# Mutations at an antibody interface with mouse kininogen-1

An aspartate in a histidine-bearing loop marks this site on the target, a cystatin-type domain of mouse kininogen-1. All structures and binding effects below are model predictions, and experiments might show otherwise.

Target sequence: TDSPDLEPVLKHSIEHFNNNTDHSHLFTLRKVKSAHRQVVAGLNFDITYTIVQTNCSKERFPSLHGDCVALPNGDDGECRGNLFMDINNKIANFSQSCTLYSGD

Starting antibody Fv: VH: QVQLVQSGAEVKKPGSSVKVSCKASGGTFGGVSYSWVRQAPGQGLEYLGYIIPAFNILRYNQKFKGRVTITADKSTSTAYMELSSLRSEDTAVYYCARRPSPDHKDGPFAYWGQGTMVTVSS VL: DVVMTQSPLSLPVTLGQPASISCRSSQSLEDPEGNLYLYWFQQRPGQSPRRLIYKLSNRDSGVPDRFSGSGSGTDFTLKISRVEAEDVGVYYCMQELHSPPTFGQGTKLEIK

The two are predicted to dock like this:
């Protein structure tokens, strides 16, 4: 959806993936496949999304920027995340699992 | 020093599955990638995929299209690779390998297990 | 997939003489910062592979300085300045810029 709450959640999710992989180049969001949210004194999220490896090396770029473009021969991935965002927009109970596909 | 010890040789029939284990010792287990590479008799090396156990991140070579499943058990410091729907061309030595550390920039396949021979024949 | 092509496939060498193994990739292995993601492995008879060189020219710990790697773009070379008996085995190049990582077909080094 166009929810403003979703953008910071996805940014956090992509940053977490990039900080915890040993790939030399950053991944970025490709597509949100589904996003479920529940109002419970804050927001619970269950999100499925896809990511793609970019031409931006981690050595030069600690985080994504507008010039990072998808590598033609890079990995694609699919991730699922669960998290809670409180009324102050602070993220808690974050979990993420991702599968990358190489080739094609 | 990092050591990777793999399970023993297996003989399998076509259409069955095999699961190879790789027990790690002498370093941290969960924060580095554990990769699987195979070598058919008299042939070169072929990448299968990896797992980063601490972060539940998987990578698969699409050539094997769902026949490979990679898992890990952090409590036993063991990575696993399962290959299903076996064919005679899957006969190979299967190796696990890992990076030196999560902070090291020198790339993959620095440490190798001893290999597990899997023979697929009727 | 990026194809890695080695030559020669069989390399008989006299002890004490230099050896040179060529590896060519179907795509450039250089990123925009000039890093080259080319690796060399040695597999002695009956053993697991051993990494010798990472990122073009960096020797792994315990690898003798008679081994050196060089190259650029798509053309790469592993050199052994003076071949010793322990150097017998098959040598593989590998790239890890493009997904998936891919290996050359191997070069079997033998003593004449």
């Amino acid at each position: 959806t166009d929810s403003p709450d979703l953008e910071p959640v996805l940014k956090h999710s992509i940053e977490h993936f990039n900080n915890n992989t040993d790939h030399s180049h950053l991944f970025t969001l490709r597509k949100v496949k589904s996003a479920h949210r529940q109002v419970v004194a804050g927001l619970n999220f269950d999100i499925t999304y896809t990511i793609v490896q970019t031409n931006c090396s981690k050595e030069r770029f600690p985080s994504l920027h507008g010039d990072c473009v998808a590598l033609p021969n890079g990995d694609d991935g699919e991730c699922r995340g669960n998290l809670f965002m409180d009324i102050n927009n602070k993220i808690a109970n974050f979990s993420q699992s991702c599968t990358l596909y190489s080739g094609d | 020093q990092v050591q990777l010890v793999q399970s023993g040789a297996e003989v399998k029939k076509p259409g069955s599955s095999v699961k190879v284990s790789c027990k790690a010792s002498g370093g941290t287990f969960g924060g580095v990638s554990y990769s699987w590479v195979r070598q058919a008799p008299g042939q070169g090396l072929e990448y299968l995929g990896y797992i980063i156990p601490a972060f539940n991140i998987l990578r698969y070579n699409q050539k094997f299209k769902g026949r490979v499943t990679i898992t890990a058990d952090k409590s036993t410091s063991t990575a696993y690779m399962e290959l299903s729907s076996l064919r005679s061309e899957d006969t190979a030595v299967y190796y696990c390998a890992r990076r030196p550390s999560p902070d090291h920039k020198d790339g993959p396949f620095a440490y190798w297990g001893q290999g597990t021979m899997v023979t697929v024949s009727s | 997939d990026v194809v890695m092509t080695q030559s020669p496939l069989s390399l008989p060498v006299t002890l004490g003489q230099p050896a040179s193994i060529s590896c060519r990739s179907s795509q450039s292995l250089e990123d925009p910062e000039g890093n080259l993601y080319l690796y060399w492995f040695q597999q002695r008879p009956g053993q697991s592979p051993r990494r010798l060189i990472y990122k073009l020219s960096n020797r792994d710990s315990g690898v003798p300085d008679r081994f050196s790697g060089s190259g650029s773009g798509t053309d790469f070379t592993l050199k052994i300045s003076r071949v010793e008996a322990e150097d017998v085995g098959v040598y593989y190049c590998m790239q890890e810029l493009h997904s998936p990582p891919t290996f050359g077909q191997g070069t079997k080094l033998e003593i004449k």

Binder residues are labelled HC (heavy chain) or LC (light chain), and unlabelled residues are the target's. Numbering is sequential along each chain.

Initially, HC Ser33 and HC Arg99 engage that aspartate, Asp22, while HC residues 56 to 60 pair with the target strand at Cys98 and Leu100. Each mutant is made from, and compared with, the working design, the best so far.

## The paired strand and its flanks

Together, HC Leu58 to Met and LC His98 to Ser greatly decrease predicted affinity. The leucine pairs through its backbone and rests against Thr99, and the histidine touches Asn73. The mutant cannot be placed reliably, so its contacts are unknown.

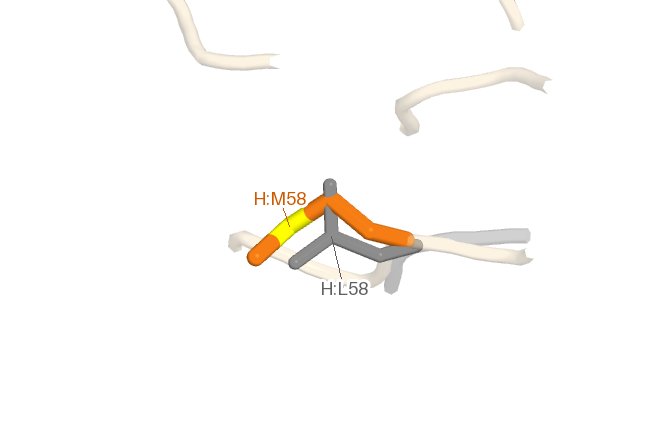
HC Leu58 to Met, with the old binder overlaid on the new pose, old side chain gray and new orange; target residues, blue elsewhere, are too distant to draw. Each close-up shows one of several predicted models, with close polar atoms joined by dashes; the description keeps to bonds found in a majority of the models.

HC Leu58 to Ile with LC Glu33 to Asp weakens modelled binding sharply. Shortening the LC side chain could cost its hydrogen bond to Ser57 and contact with Arg60, but no dependable pose shows this.

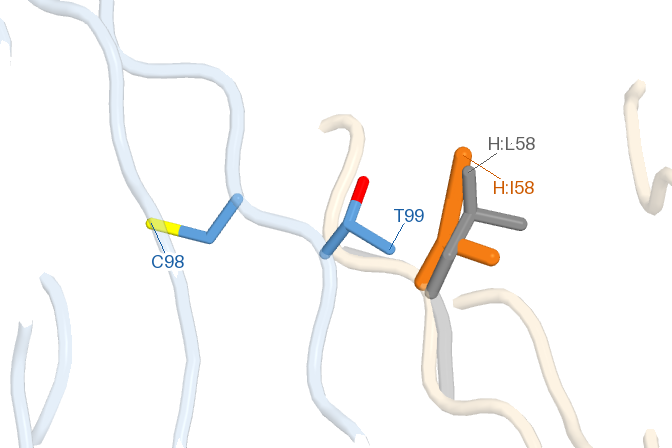
HC Leu58 to Ile beside Cys98 and Thr99.

Predicted binding after HC Phe55 to Tyr and HC Leu58 to Ile is far worse than the working design's. The original ring lies against Asn20; the mutant's uncertain placement leaves the loss unexplained.

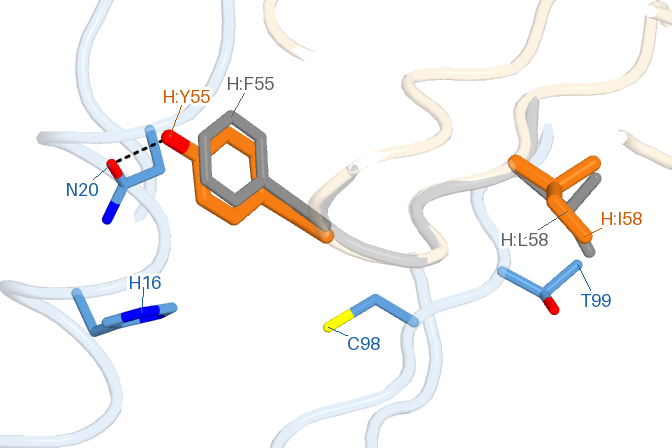
HC Phe55 to Tyr and HC Leu58 to Ile, with His16, Asn20, Cys98 and Thr99.

Computed affinity after HC Asn56 to His, HC Arg59 to Ser and LC Gln27 to Asn stands far below the working design's. The original residues contact Ser97, Asp75 and Asn73, respectively. The new pose is unresolved, and the starting design remains in place.

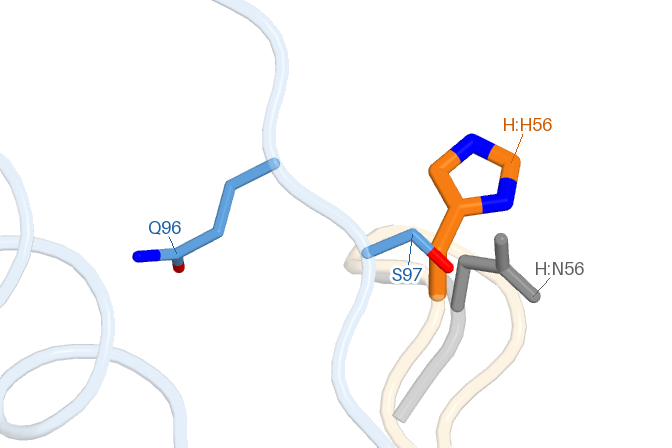
HC Asn56 to His near Gln96 and Ser97.

Applied together, HC Arg59 to Phe and LC Gly34 to Val strongly favor predicted binding, and both are carried forward. The phenylalanine gives up a salt bridge to Asp75 but lies against His23, Asp75, Leu100, Tyr101 and Ser102, suggesting that broad packing matters more here than charge. The valine reaches Glu59 and Arg60, where glycine makes no steady contact. Either mutation may contribute.

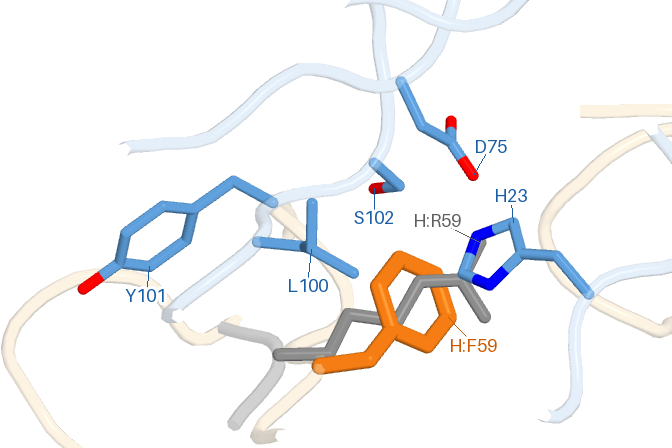
HC Arg59 to Phe among His23, Asp75, Leu100, Tyr101 and Ser102.

## The Asp22 loop and neighboring surfaces

The combination of HC Ser33 to His, HC Phe59 to Leu and LC Leu36 to Asn greatly decreases predicted affinity. The histidine still hydrogen-bonds to Asp22, and LC position 36 remains peripheral. HC Leu59 keeps only Asp75 and Leu100, making the missing ring a likely cause.

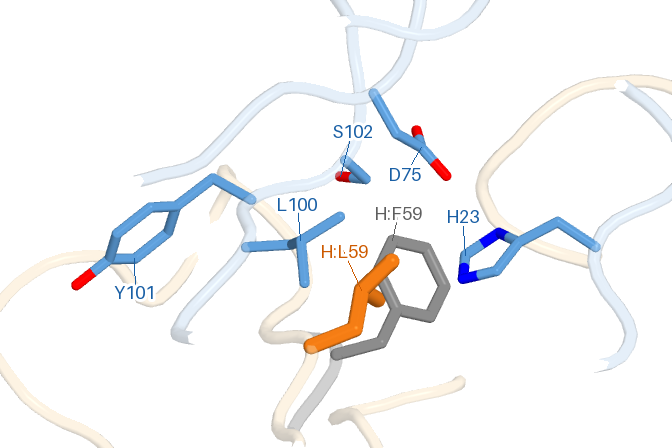
HC Phe59 to Leu, with His23, Asp75 and Leu100.

HC Leu58 to Ile with LC Leu97 to Asn weakens modelled binding. Strand pairing survives, but the two side chains lose their packing against Thr99 and His25, respectively. Added hydrogen bonds apparently do not compensate.

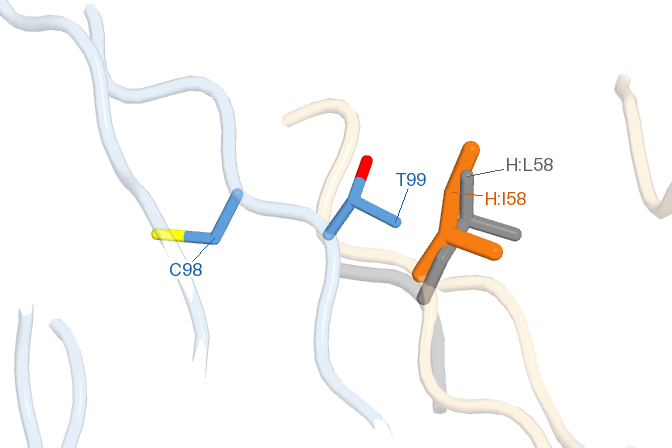
HC Leu58 to Ile near Cys98 and Thr99.

Predicted binding after HC Ser35 to Asn, HC Tyr50 to Leu and HC Phe59 to Ile is worse than the working design's. The serine only grazes Asp22, but losing the tyrosine removes packing and hydrogen bonds with Asp22 and His23. The isoleucine reaches only Leu100. Smaller aliphatic groups seem to cover this surface poorly.

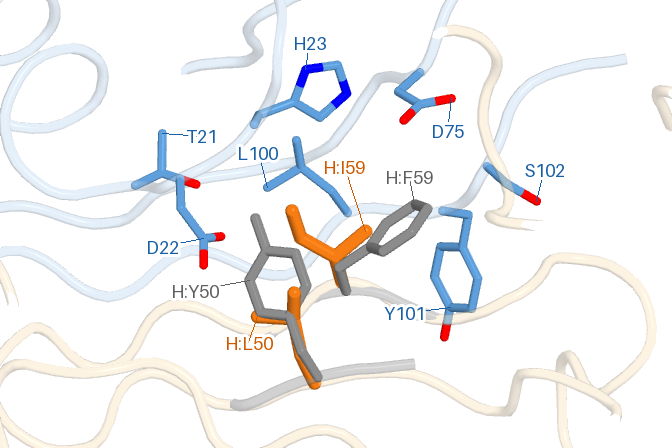
HC Tyr50 to Leu and HC Phe59 to Ile, with Asp22, His23 and Leu100.

Computed affinity after HC Phe55 to Tyr, HC Leu58 to Ile and LC Glu96 to Lys stands above the working design's, and all three are kept. The tyrosine preserves contact with His16 and Asn20, and the isoleucine preserves strand pairing. The lysine adds a hydrogen bond to the Asp22 backbone and replaces a negative charge near that acid with a positive one. This plausibly explains the gain, although the HC pair, unfavorable in the starting design, now sits in a different background.

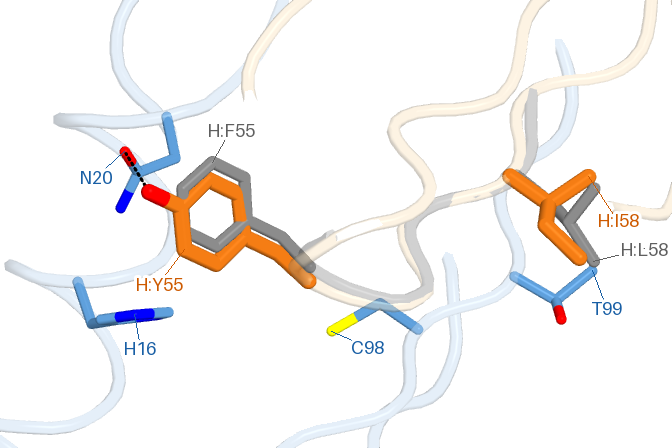
HC Phe55 to Tyr and HC Leu58 to Ile beside His16, Asn20, Cys98 and Thr99.

## The rim and center of the interface

Applied to the working design, HC Pro53 to Gln and LC Glu33 to Asp slightly favor predicted binding and are retained. Neither position steadily touches the target before or after. HC Ile57 gains contact with Thr21, so the effect may be indirect.

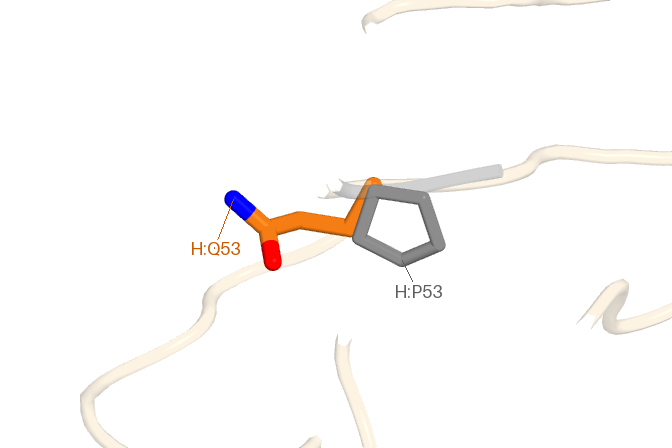
HC Pro53 to Gln, with no target residue close enough to draw.

Together, HC Asn56 to Asp, HC Phe59 to Arg and HC His104 to Ser greatly decrease predicted affinity. They remove the broadly packed ring, add charge beside Ser97 and replace a histidine with only glancing contacts. Without a reliable pose, the cause remains uncertain.

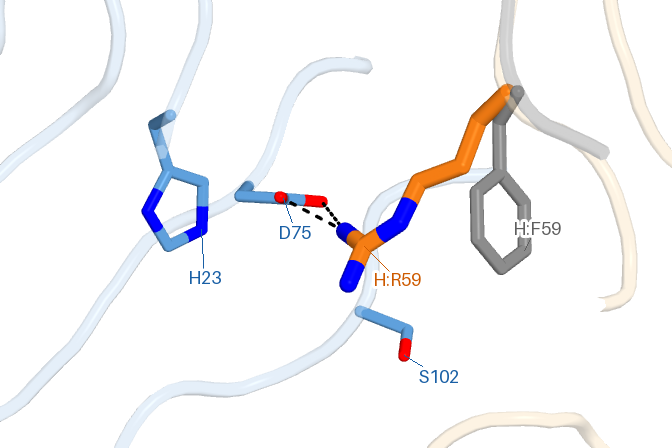
HC Phe59 to Arg near His23, Asp75 and Ser102, with the old binder overlaid on the new pose.

HC Arg99 to Thr with LC Leu97 to Ser weakens modelled binding. The arginine's salt bridge to Asp22 and the leucine's packing against His25 both disappear, and the shorter replacements scarcely reach the loop. Either loss could matter.

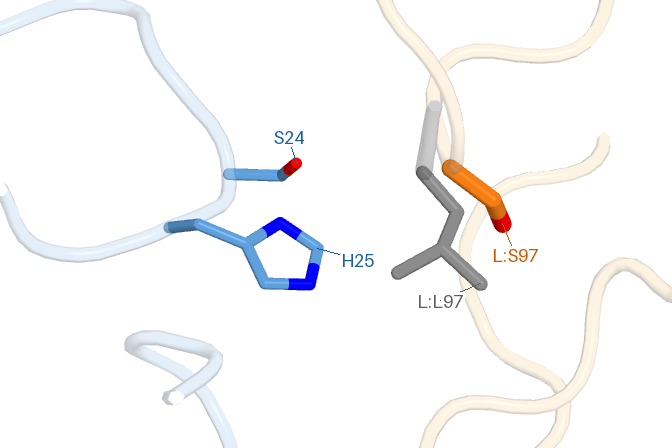
LC Leu97 to Ser beside Ser24 and His25.

Predicted binding after HC Asn56 to Gly and LC Val34 to Gly is worse than the working design's. HC Gly56 keeps the backbone bond to Cys98 but loses Ser97. LC Gly34 leaves Glu59 and Arg60, and LC Asp31 loses its salt bridge to Arg60, suggesting that the valine helps position this binder loop.

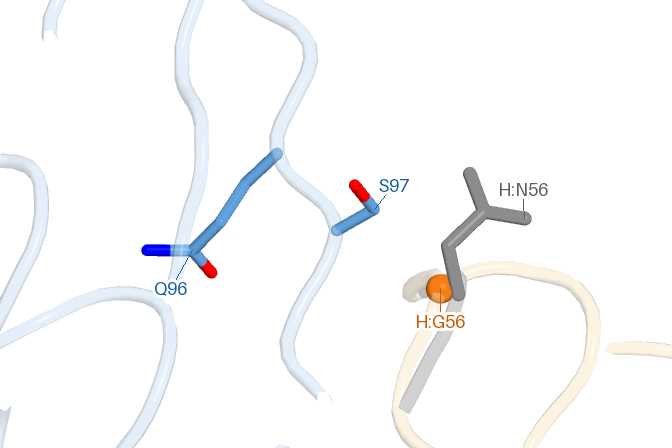
HC Asn56 to Gly near Gln96 and Ser97.

Computed affinity after HC Phe59 to Leu and LC Lys96 to Ser stands far below the working design's. Leucine again misses His23, Tyr101 and Ser102. The lysine, which by now also forms a salt bridge with Asp22, gives way to a residue with no stable contact. Both losses probably count.

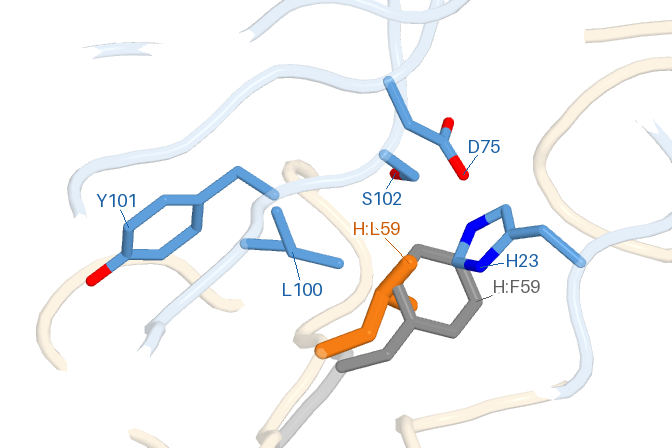
HC Phe59 to Leu among His23, Asp75, Leu100, Tyr101 and Ser102.

## The helix, strand and acidic loops

Applied together, HC Tyr55 to Phe and LC Leu56 to Val are roughly neutral for predicted binding and are not adopted. Either ring rests against His16 and Asn20, so the hydroxyl appears dispensable. LC position 56 has no steady target contact in either form.

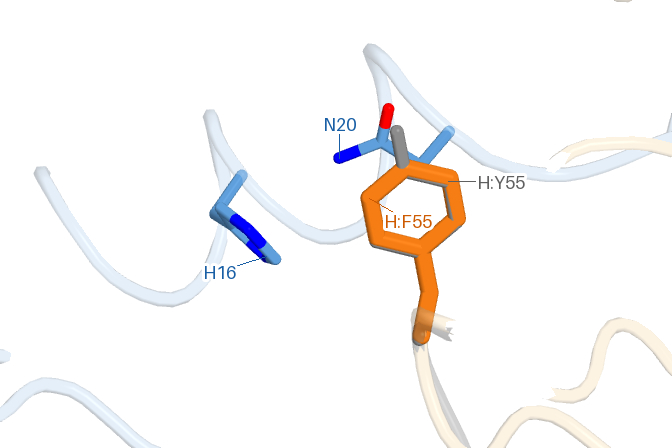
HC Tyr55 to Phe beside His16 and Asn20.

The pair HC Asn56 to Tyr and HC Arg99 to Asn hardly alters predicted affinity, and the working design stays. The tyrosine maintains the Ser97 and Cys98 contacts. HC Asn99 hydrogen-bonds to Asp22 while HC His104 gains contacts with Thr21 and Asp22, perhaps offsetting the lost salt bridge.

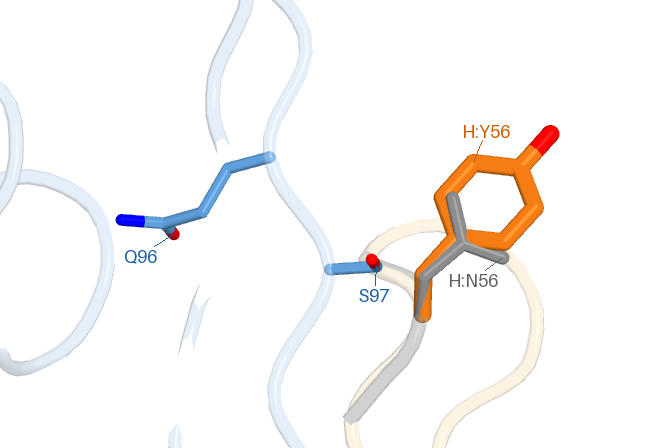
HC Asn56 to Tyr near Gln96 and Ser97.

Reverting HC Phe59 to Arg, LC Val34 to Gly and LC Lys96 to Glu weakens modelled binding sharply. The arginine regains its Asp75 salt bridge but misses Tyr101 and Ser102, and both LC positions lose their contacts. The restored ion pair appears insufficient to compensate.

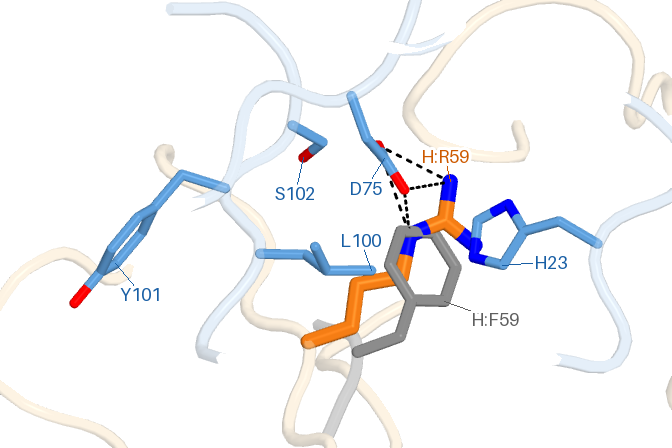
HC Phe59 to Arg among His23, Asp75, Leu100, Tyr101 and Ser102.

## The whole interface

The best design carries HC Pro53 to Gln, HC Phe55 to Tyr, HC Leu58 to Ile, HC Arg59 to Phe, LC Glu33 to Asp, LC Gly34 to Val and LC Glu96 to Lys. Its interface is confidently modelled, and its predicted binding is far better than the starting design's.

Final design: VH: QVQLVQSGAEVKKPGSSVKVSCKASGGTFGGVSYSWVRQAPGQGLEYLGYIIQAYNIIFYNQKFKGRVTITADKSTSTAYMELSSLRSEDTAVYYCARRPSPDHKDGPFAYWGQGTMVTVSS VL: DVVMTQSPLSLPVTLGQPASISCRSSQSLEDPDVNLYLYWFQQRPGQSPRRLIYKLSNRDSGVPDRFSGSGSGTDFTLKISRVEAEDVGVYYCMQKLHSPPTFGQGTKLEIK

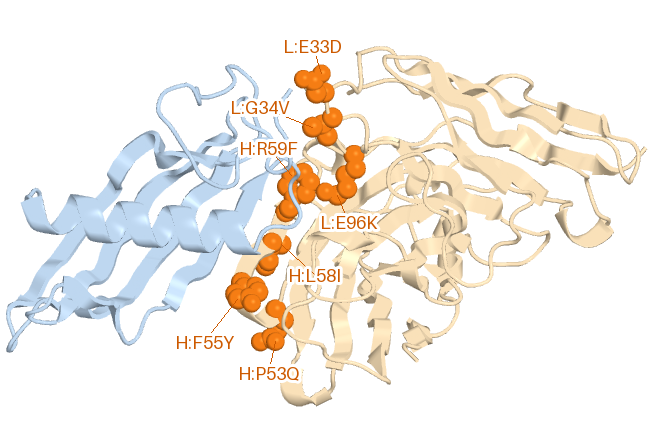
The final complex, with the target pale blue, the binder pale orange and mutated side chains as orange spheres.

Because every mutant combines mutations, individual preferences are inferred. The predictions favor backbone pairing of HC positions 56, 58 and 60 with the target strand, supported by aromatic rings: HC Phe59 against His23 and Leu100, HC Tyr50 against Asp22 and His23, and Phe or Tyr at HC position 55 against the helix. They also favor positive or hydrogen-bonding partners for Asp22, such as LC Lys96 and Arg or Asn at HC position 99, and nonpolar packing from LC Val34 and LC Leu97.

They disfavor aliphatic, small polar or arginine side chains at HC position 59, an acid at LC position 96, and replacements too short to reach Asp22, His25 or Arg60.